User: The target is bacterial Cys-tRNA(Pro)/Cys-tRNA(Cys) deacylase: MTPAVKMLEKAGIGFALATYEHDARHPAYGEEAVDALGLATHEVFKTLLARLDTGQLVMALVPVSDQLDLKALARAAGARKAHLADAEEAERATGYVIGGISPLGQKKRLPAFIDASAESLEQLYVSGGRRGLEICLAPADLIGLLNGLFTSLAR

The starting minibinder is: MSEEELERLVEEIERLLRGFSPDDQRNIASAFRRVDRAAYRYYVKRLRRYAKTGDAQRFLELFYR

Structure prediction before any mutation:
């Protein structure tokens, strides 16, 4: 199974897997899992990587329906500016392929910031580490595994 | 899709990219290199929209789920 699933199994964290068939011709508009699984868009989070002006690479999780506020991310991370990492950089750092980047089980442990909207949810969905695989788990377990911070990042 | 259509889509990507900053051009090109060419029609349709406003970030985020 993917590194993300192995990480959860090793930690003894409760989670569920959801799978769906995907079409290479019609990549979701960041919402492929939402449509296929009938999920609420505010419960499905995309994993983005950003480079800070300090040179540090960090990860940010925001709902698939929202945009990452790069200025808010920079402030939360103690930096002046942040920019999205390019796709090749993101794949190299995480060990995943874009469209299936999980926040869990990455090659390198990155500082993690999760949009504050996650904190009040009973559960959320993130990529399981490939297209067509989603992981459902409690936000408190996710933030704990990542040693992350809930902060307002979505706009 | 035909190889002829693919060539036209690639030429259109190159044209649309010129409306973005050099950094955004590199990031967008990098993203296209990482996805299946079968998806090019989908992404080019969206790139046309975001090229008008220069909103590279919103376009790039489409690649991340």
């Amino acid at each position: 199974m993917t590194p993300a699933v192995k990480m959860l199994e090793k930690a003894g964290i409760g989670f569920a897997l959801a799978t769906y068939e995907h079409d290479a011709r019609h990549p979701a508009y960041g919402e492929e899992a939402v449509d296929a699984l009938g999920l609420a868009t505010h419960e499905v989070f995309k994993t983005l990587l950003a480079r800070l002006d300090t040179g540090q690479l960090v990860m940010a999780l925001v709902p698939v329906s929202d945009q990452l506020d790069l200025k808010a991310l920079a402030r939360a991370a103690g930096a002046r500016k942040a920019h999205l990492a390019d796709a090749e950089e993101a794949e190299r750092a995480t060990g995943y392929v874009i469209g299936g980047i999980s926040p869990l089980g990455q090659k390198k442990r990155l500082p993690a910031f999760i949009d504050a909207s996650a904190e009040s949810l009973e559960q959320l969905y993130v990529s399981g580490g490939r297209r067509g695989l989603e992981i459902c788990l409690a936000p408190a377990d996710l933030i704990g595994l990542l040693n992350g911070l809930f902060t307002s990042l979505a706009r | 899709m035909s190889e002829e259509e693919l060539e036209r889509l690639v030429e259109e990507i190159e044209r649309l990219l010129r409306g973005f900053s050099p950094d955004d051009q590199r990031n967008i090109a990098s993203a296209f290199r990482r996805v299946d060419r079968a998806a090019y029609r989908y992404y080019v349709k969206r790139l046309r929209r975001y090229a008008k406003t220069g909103d590279a970030q919103r376009f790039l985020e489409l690649f991340y789920r």

Advisor: All structures and binding outcomes here are computed predictions, not measurements.

User: What do the binder edits A39R and Y43E do?

Advisor: They are predicted to impair binding severely. Arg39 hydrogen-bonds to the target backbone at Ala24 and His26, but both edited positions give up contact with target Pro27. That nonpolar ring probably suits alanine and tyrosine better than charged neighbors.

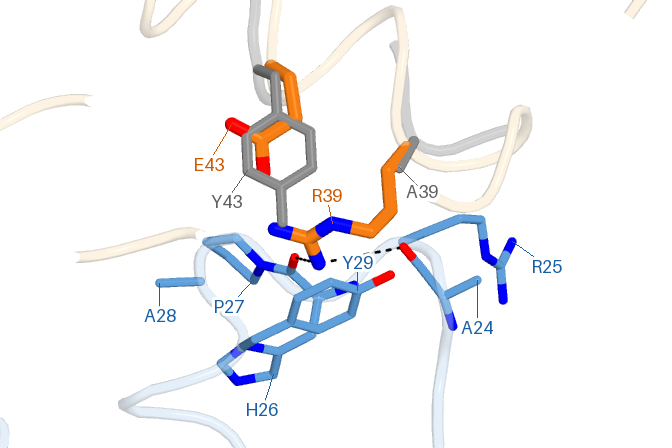
A39R and Y43E near target Ala24 to Tyr29, with old side chains gray, new ones orange and target residues blue. Throughout, dashed lines are the polar contacts of just the one model drawn; a bond that most other predictions lack is treated as absent in the text.

User: How about L62S and Y64F?

Advisor: The variant ranks lower than the start. Ser62, like leucine, only grazes target Tyr29, while Phe64 keeps tyrosine's partners and adds target Ala90. These contacts don't explain the drop.

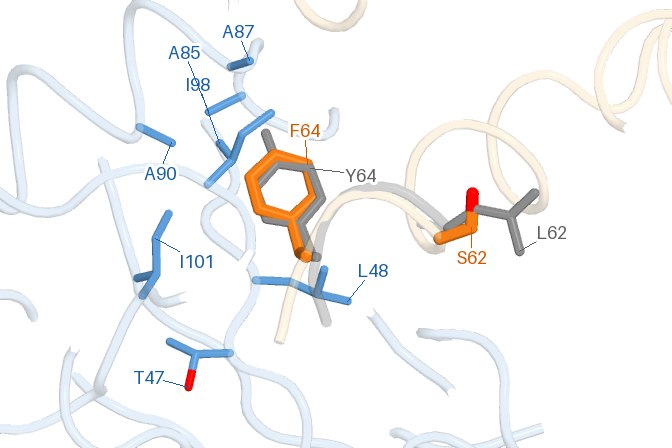
Y64F and L62S, with target Leu48, Ala90, Ile98 and Ile101.

User: And A39G with R65P?

Advisor: It comes out far behind in the prediction. Gly39 loses target Pro27. Pro65 finds other contacts but cannot keep arginine's salt bridge to target Glu134. Binder Phe63 also loses its backbone hydrogen bond to target Gly99, perhaps because proline constrains the tail.

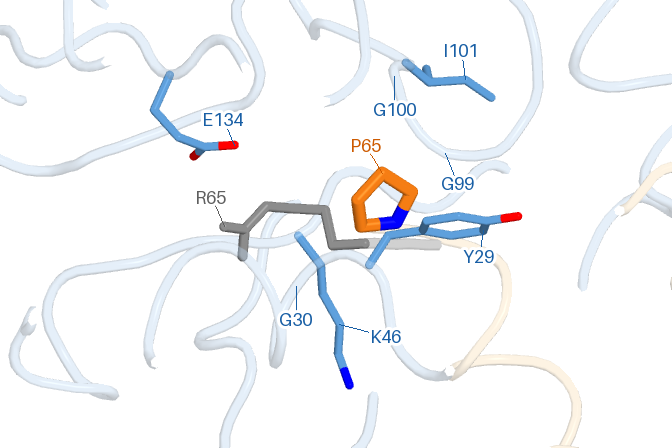
R65P among target Tyr29, Gly99 and Glu134.

User: What about R34S and Y42G?

Advisor: This pair is predicted to improve binding and becomes the running best. Ser34 trades a salt bridge with target Glu91 for a hydrogen bond from its backbone to target Arg131, while Gly42 gives up tyrosine's hydrogen bonds to target Pro27 and Tyr29. Binder Ser30 and Arg33 now engage target Glu88, so smaller side chains may let their helix settle better.

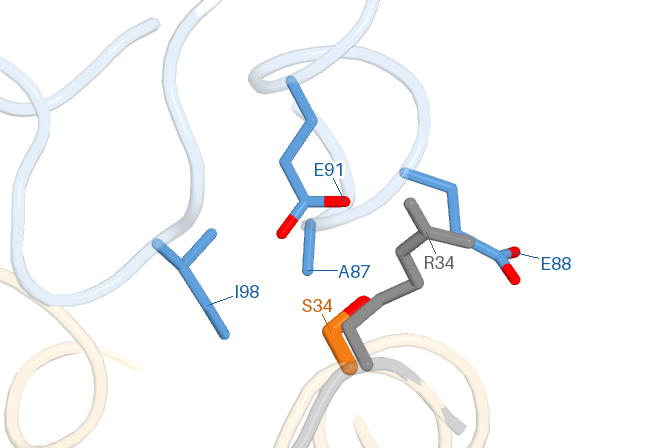
R34S near target Ala87, Glu88, Glu91 and Ile98.

User: How do E61Q and Y64W fare?

Advisor: They underperform the running best in silico. Gln61 reduces the salt bridge with target Lys46 to a hydrogen bond. Trp64 additionally reaches target Leu49 and Ala90, but binder Gln57 loses target Gln67 and Leu68. Lost charge or added bulk could be responsible.

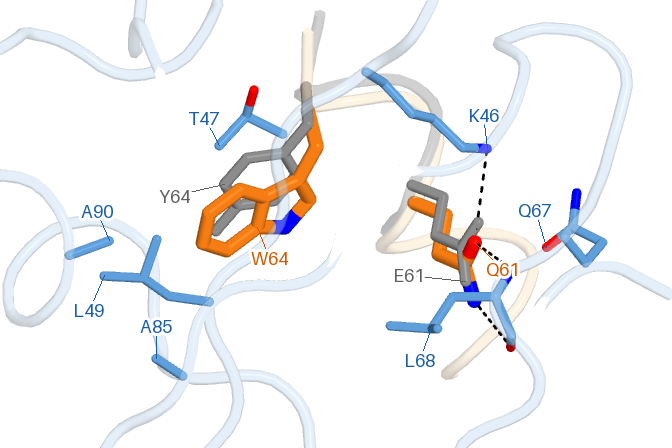
Y64W and E61Q, with target Lys46, Leu49, Gln67 and Ala90.

User: What happens with D36P and R65V?

Advisor: The design ranks higher, so both edits carry forward. Pro36 touches target Ala24 as aspartate did, and may stiffen its loop. Val65 gives up bonds to target Glu134 and Thr47 but lies against target Tyr29, Gly30 and Gly99, suggesting a compact nonpolar group is enough there.

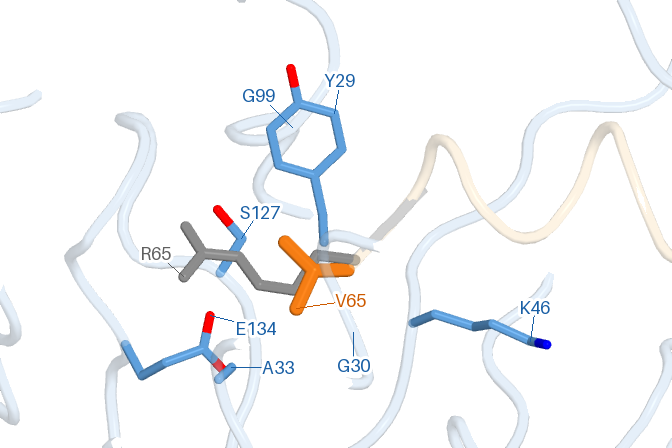
R65V amid target Tyr29, Gly30, Gly99 and Glu134.

User: And A39Q with R58H?

Advisor: That is a much poorer predicted binder. Gln39 adds a hydrogen bond to target Ala24's backbone, but binder Pro36 and Arg46 lose their contacts with that loop, possibly through crowding. His58 retains little of arginine's contact with target Gln67.

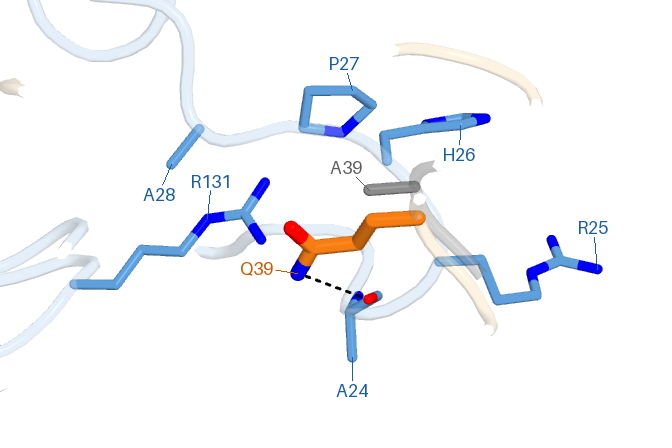
A39Q beside target Ala24 to Ala28 and Arg131.

User: What do L62N and F63Y do?

Advisor: They rank far lower. Both positions keep their partners, so their own contacts offer no explanation. Elsewhere, binder Ser30, Arg33 and Ser34 lose contacts with target Ala87, Glu88 and Ile98, which may reflect a shifted helix.

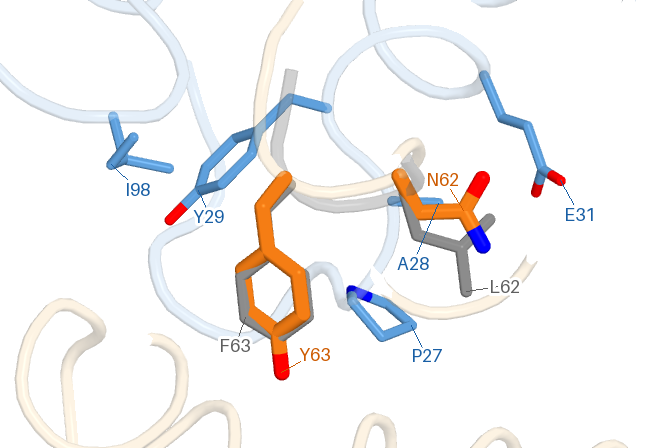
L62N and F63Y, with target Ala28, Tyr29 and Ile98.

User: How about A39G and V65R?

Advisor: This variant comes out behind in the prediction. Arg65 recovers the salt bridge to target Glu134, and Gly39 swaps contact with target Arg25 for a backbone bond to target Ala24. However, binder Ser30 loses its hydrogen bonds to target Ala87 and Glu88, and glycine may loosen its own helix.

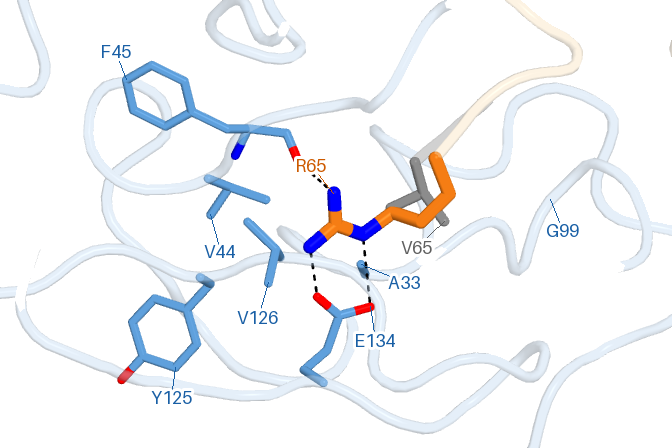
V65R near target Phe45, Val126 and Glu134.

User: And E61Q with L62E?

Advisor: Together they are predicted to impair binding greatly. Gln61 loses target Lys46, and Glu62 loses leucine's snug fit against target Ala28 and the backbone bond to target Tyr29. Position 61 seems to benefit from a negative charge that position 62 may not tolerate.

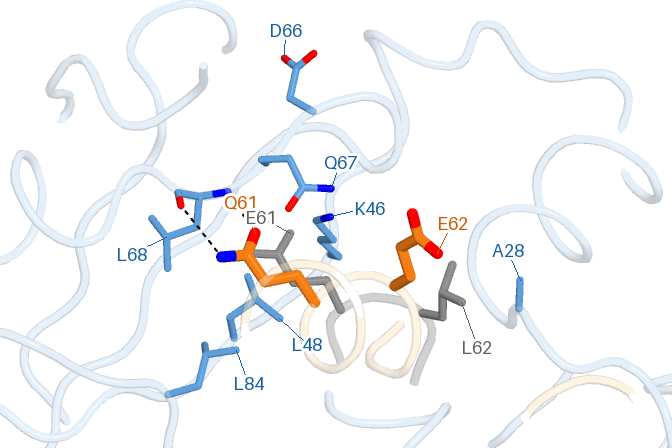
E61Q and L62E, with target Ala28, Lys46 and Leu68.

User: What about R58D and Y64N?

Advisor: They underperform badly in silico, and the binder cannot be placed reliably. Arg58 had touched target Gln67, and Tyr64 had covered target Leu48, Ile98 and Ile101. A small polar asparagine probably suits that greasy patch poorly.

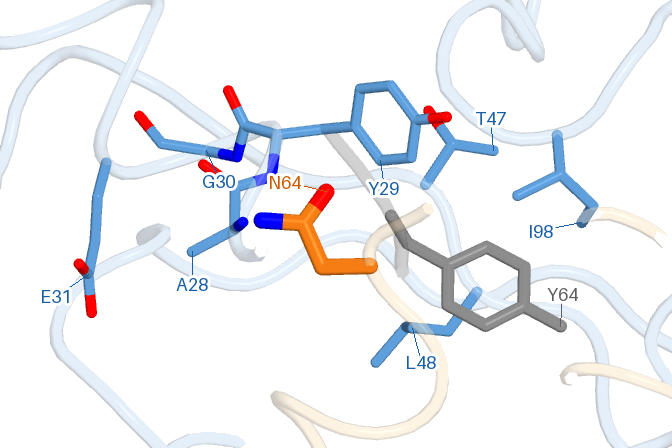
Y64N laid onto the earlier design's pose, near target Thr47, Leu48 and Ile98.

User: How do S30M and L62W fare?

Advisor: The pair ranks far lower, with a binding position too uncertain to read contacts from. Methionine lacks the hydroxyl that Ser30 offers target Ala87 and Glu88, and tryptophan may be too bulky beside target Ala28.

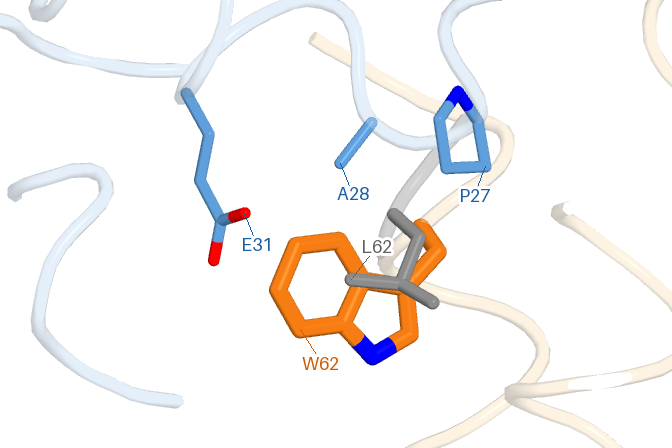
L62W near target Pro27, Ala28 and Glu31.

User: And N27Q with R46H?

Advisor: Predicted binding is about unchanged, and the running best stays. Gln27 preserves the hydrogen bond to target Leu84's backbone. His46 loses a salt bridge with target Glu31 but bonds to target Pro27's backbone, which may compensate.

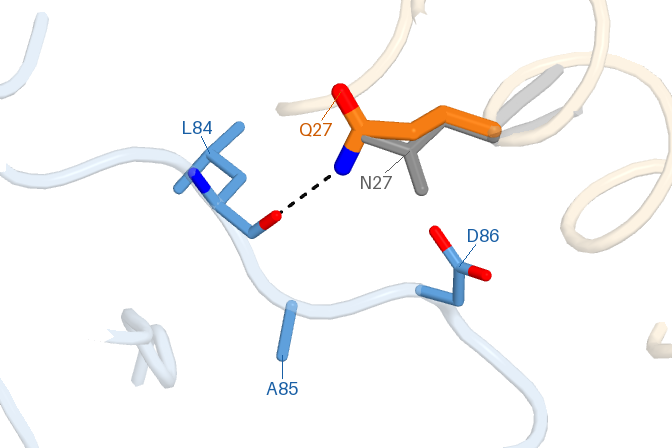
N27Q beside target Leu84, Ala85 and Asp86.

User: What do R33K and E61D do?

Advisor: They rank about level and are not kept. Lys33 lets go of target Glu88. The shorter Asp61 loses target Leu48, Gln67 and Leu68 but still pairs with target Lys46, suggesting that charge matters more than reach here.

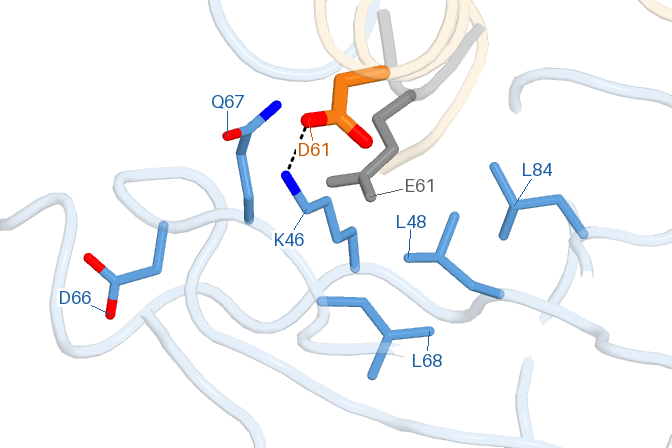
E61D with target Lys46, Leu48, Gln67 and Leu68.

User: How about Q57R and F63A?

Advisor: The result is a far poorer predicted binder. Arg57 loses glutamine's hydrogen bond to target Leu68 and sits near target Arg155, which likely repels it. Ala63 loses the backbone bond to target Gly99 and most of the ring's contact with target Ile98.

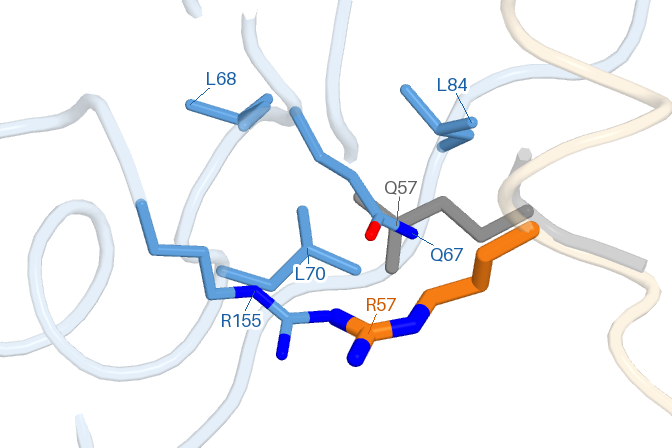
Q57R near target Leu68, Leu70 and Arg155.

User: And Q57M with V65Y?

Advisor: It underperforms in silico. Tyr65 touches much more of the target than valine and hydrogen-bonds to target Glu134, but Met57 cannot make glutamine's bond to target Leu68. That loss, or crowding around tyrosine, may outweigh the added contact.

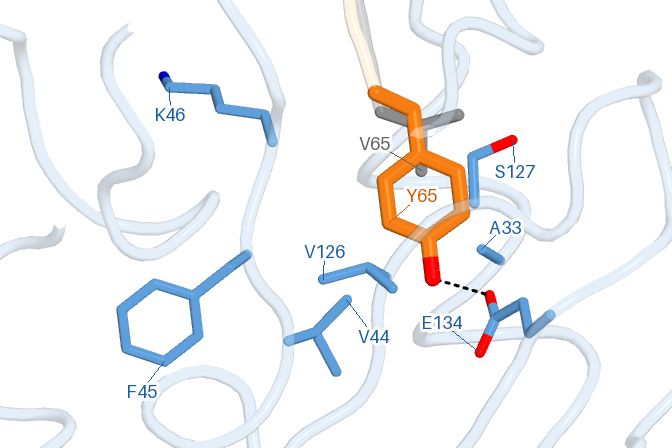
V65Y among target Phe45, Lys46, Val126 and Glu134.

User: What happens with S30Q and A39N?

Advisor: They come out far behind in the prediction. Gln30 keeps most of serine's interactions but loses the bond to target Glu88's backbone. Asn39 bonds to the target backbone at Ala24 and Arg25, while binder Ser34 and Val35 lose target Arg131 and Tyr29. The larger side chains may displace their neighbors.

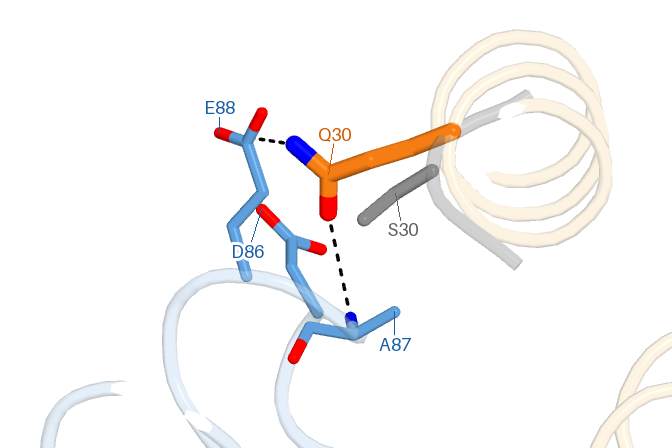
S30Q beside target Asp86, Ala87 and Glu88.

User: What about Q57E and F63H?

Advisor: They are predicted to impair binding sharply, and no dependable arrangement of the complex emerges. Charged glutamate cannot donate a hydrogen bond to target Leu68 as Gln57 can, and histidine is probably too polar to replace Phe63 against target Ile98.

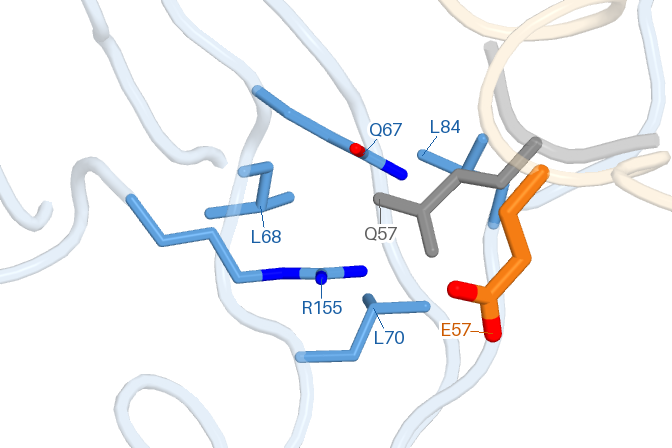
Q57E near target Gln67, Leu68 and Arg155.

User: Which design is best overall?

Advisor: The one carrying R34S, D36P, Y42G and R65V ranks far higher than the start, with a confidently modeled interface: MSEEELERLVEEIERLLRGFSPDDQRNIASAFRSVPRAAYRGYVKRLRRYAKTGDAQRFLELFYV

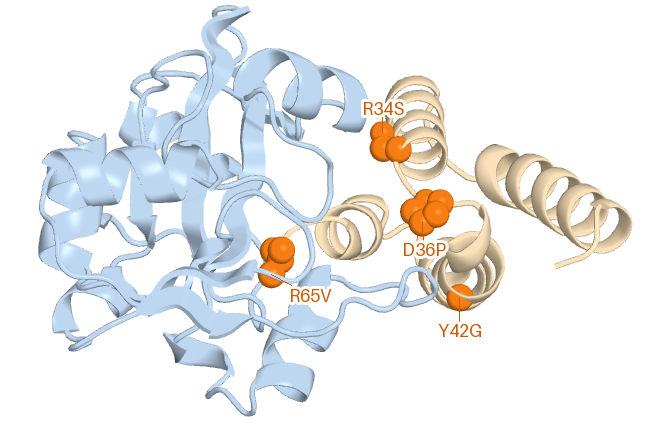
The final complex, with the target pale blue, the binder pale orange and side chains changed from the start as orange spheres.

User: What does this target want from a binder?

Advisor: Edits came in pairs, so individual preferences are inferred. The predictions favor nonpolar surfaces at the binder's end: Leu62 against target Ala28, aromatic Phe63 and Tyr64 around target Ile98, and compact Val65 against target Tyr29. Among polar contacts, they favor neutral Gln57 bonding to target Leu68, an acid at 61 facing target Lys46, and small Ser30 bonding to target Ala87 and Glu88. They also favor keeping binder Ala39, with Ser34, Pro36 and Gly42 nearby.

They disfavor enlarging or removing the side chain at binder position 39, adding charge at 57, neutralizing 61, and every replacement tried at 62 to 64. Extra contacts alone do not ensure better predicted binding, and salt bridges to target Glu91 and Glu134 appear dispensable.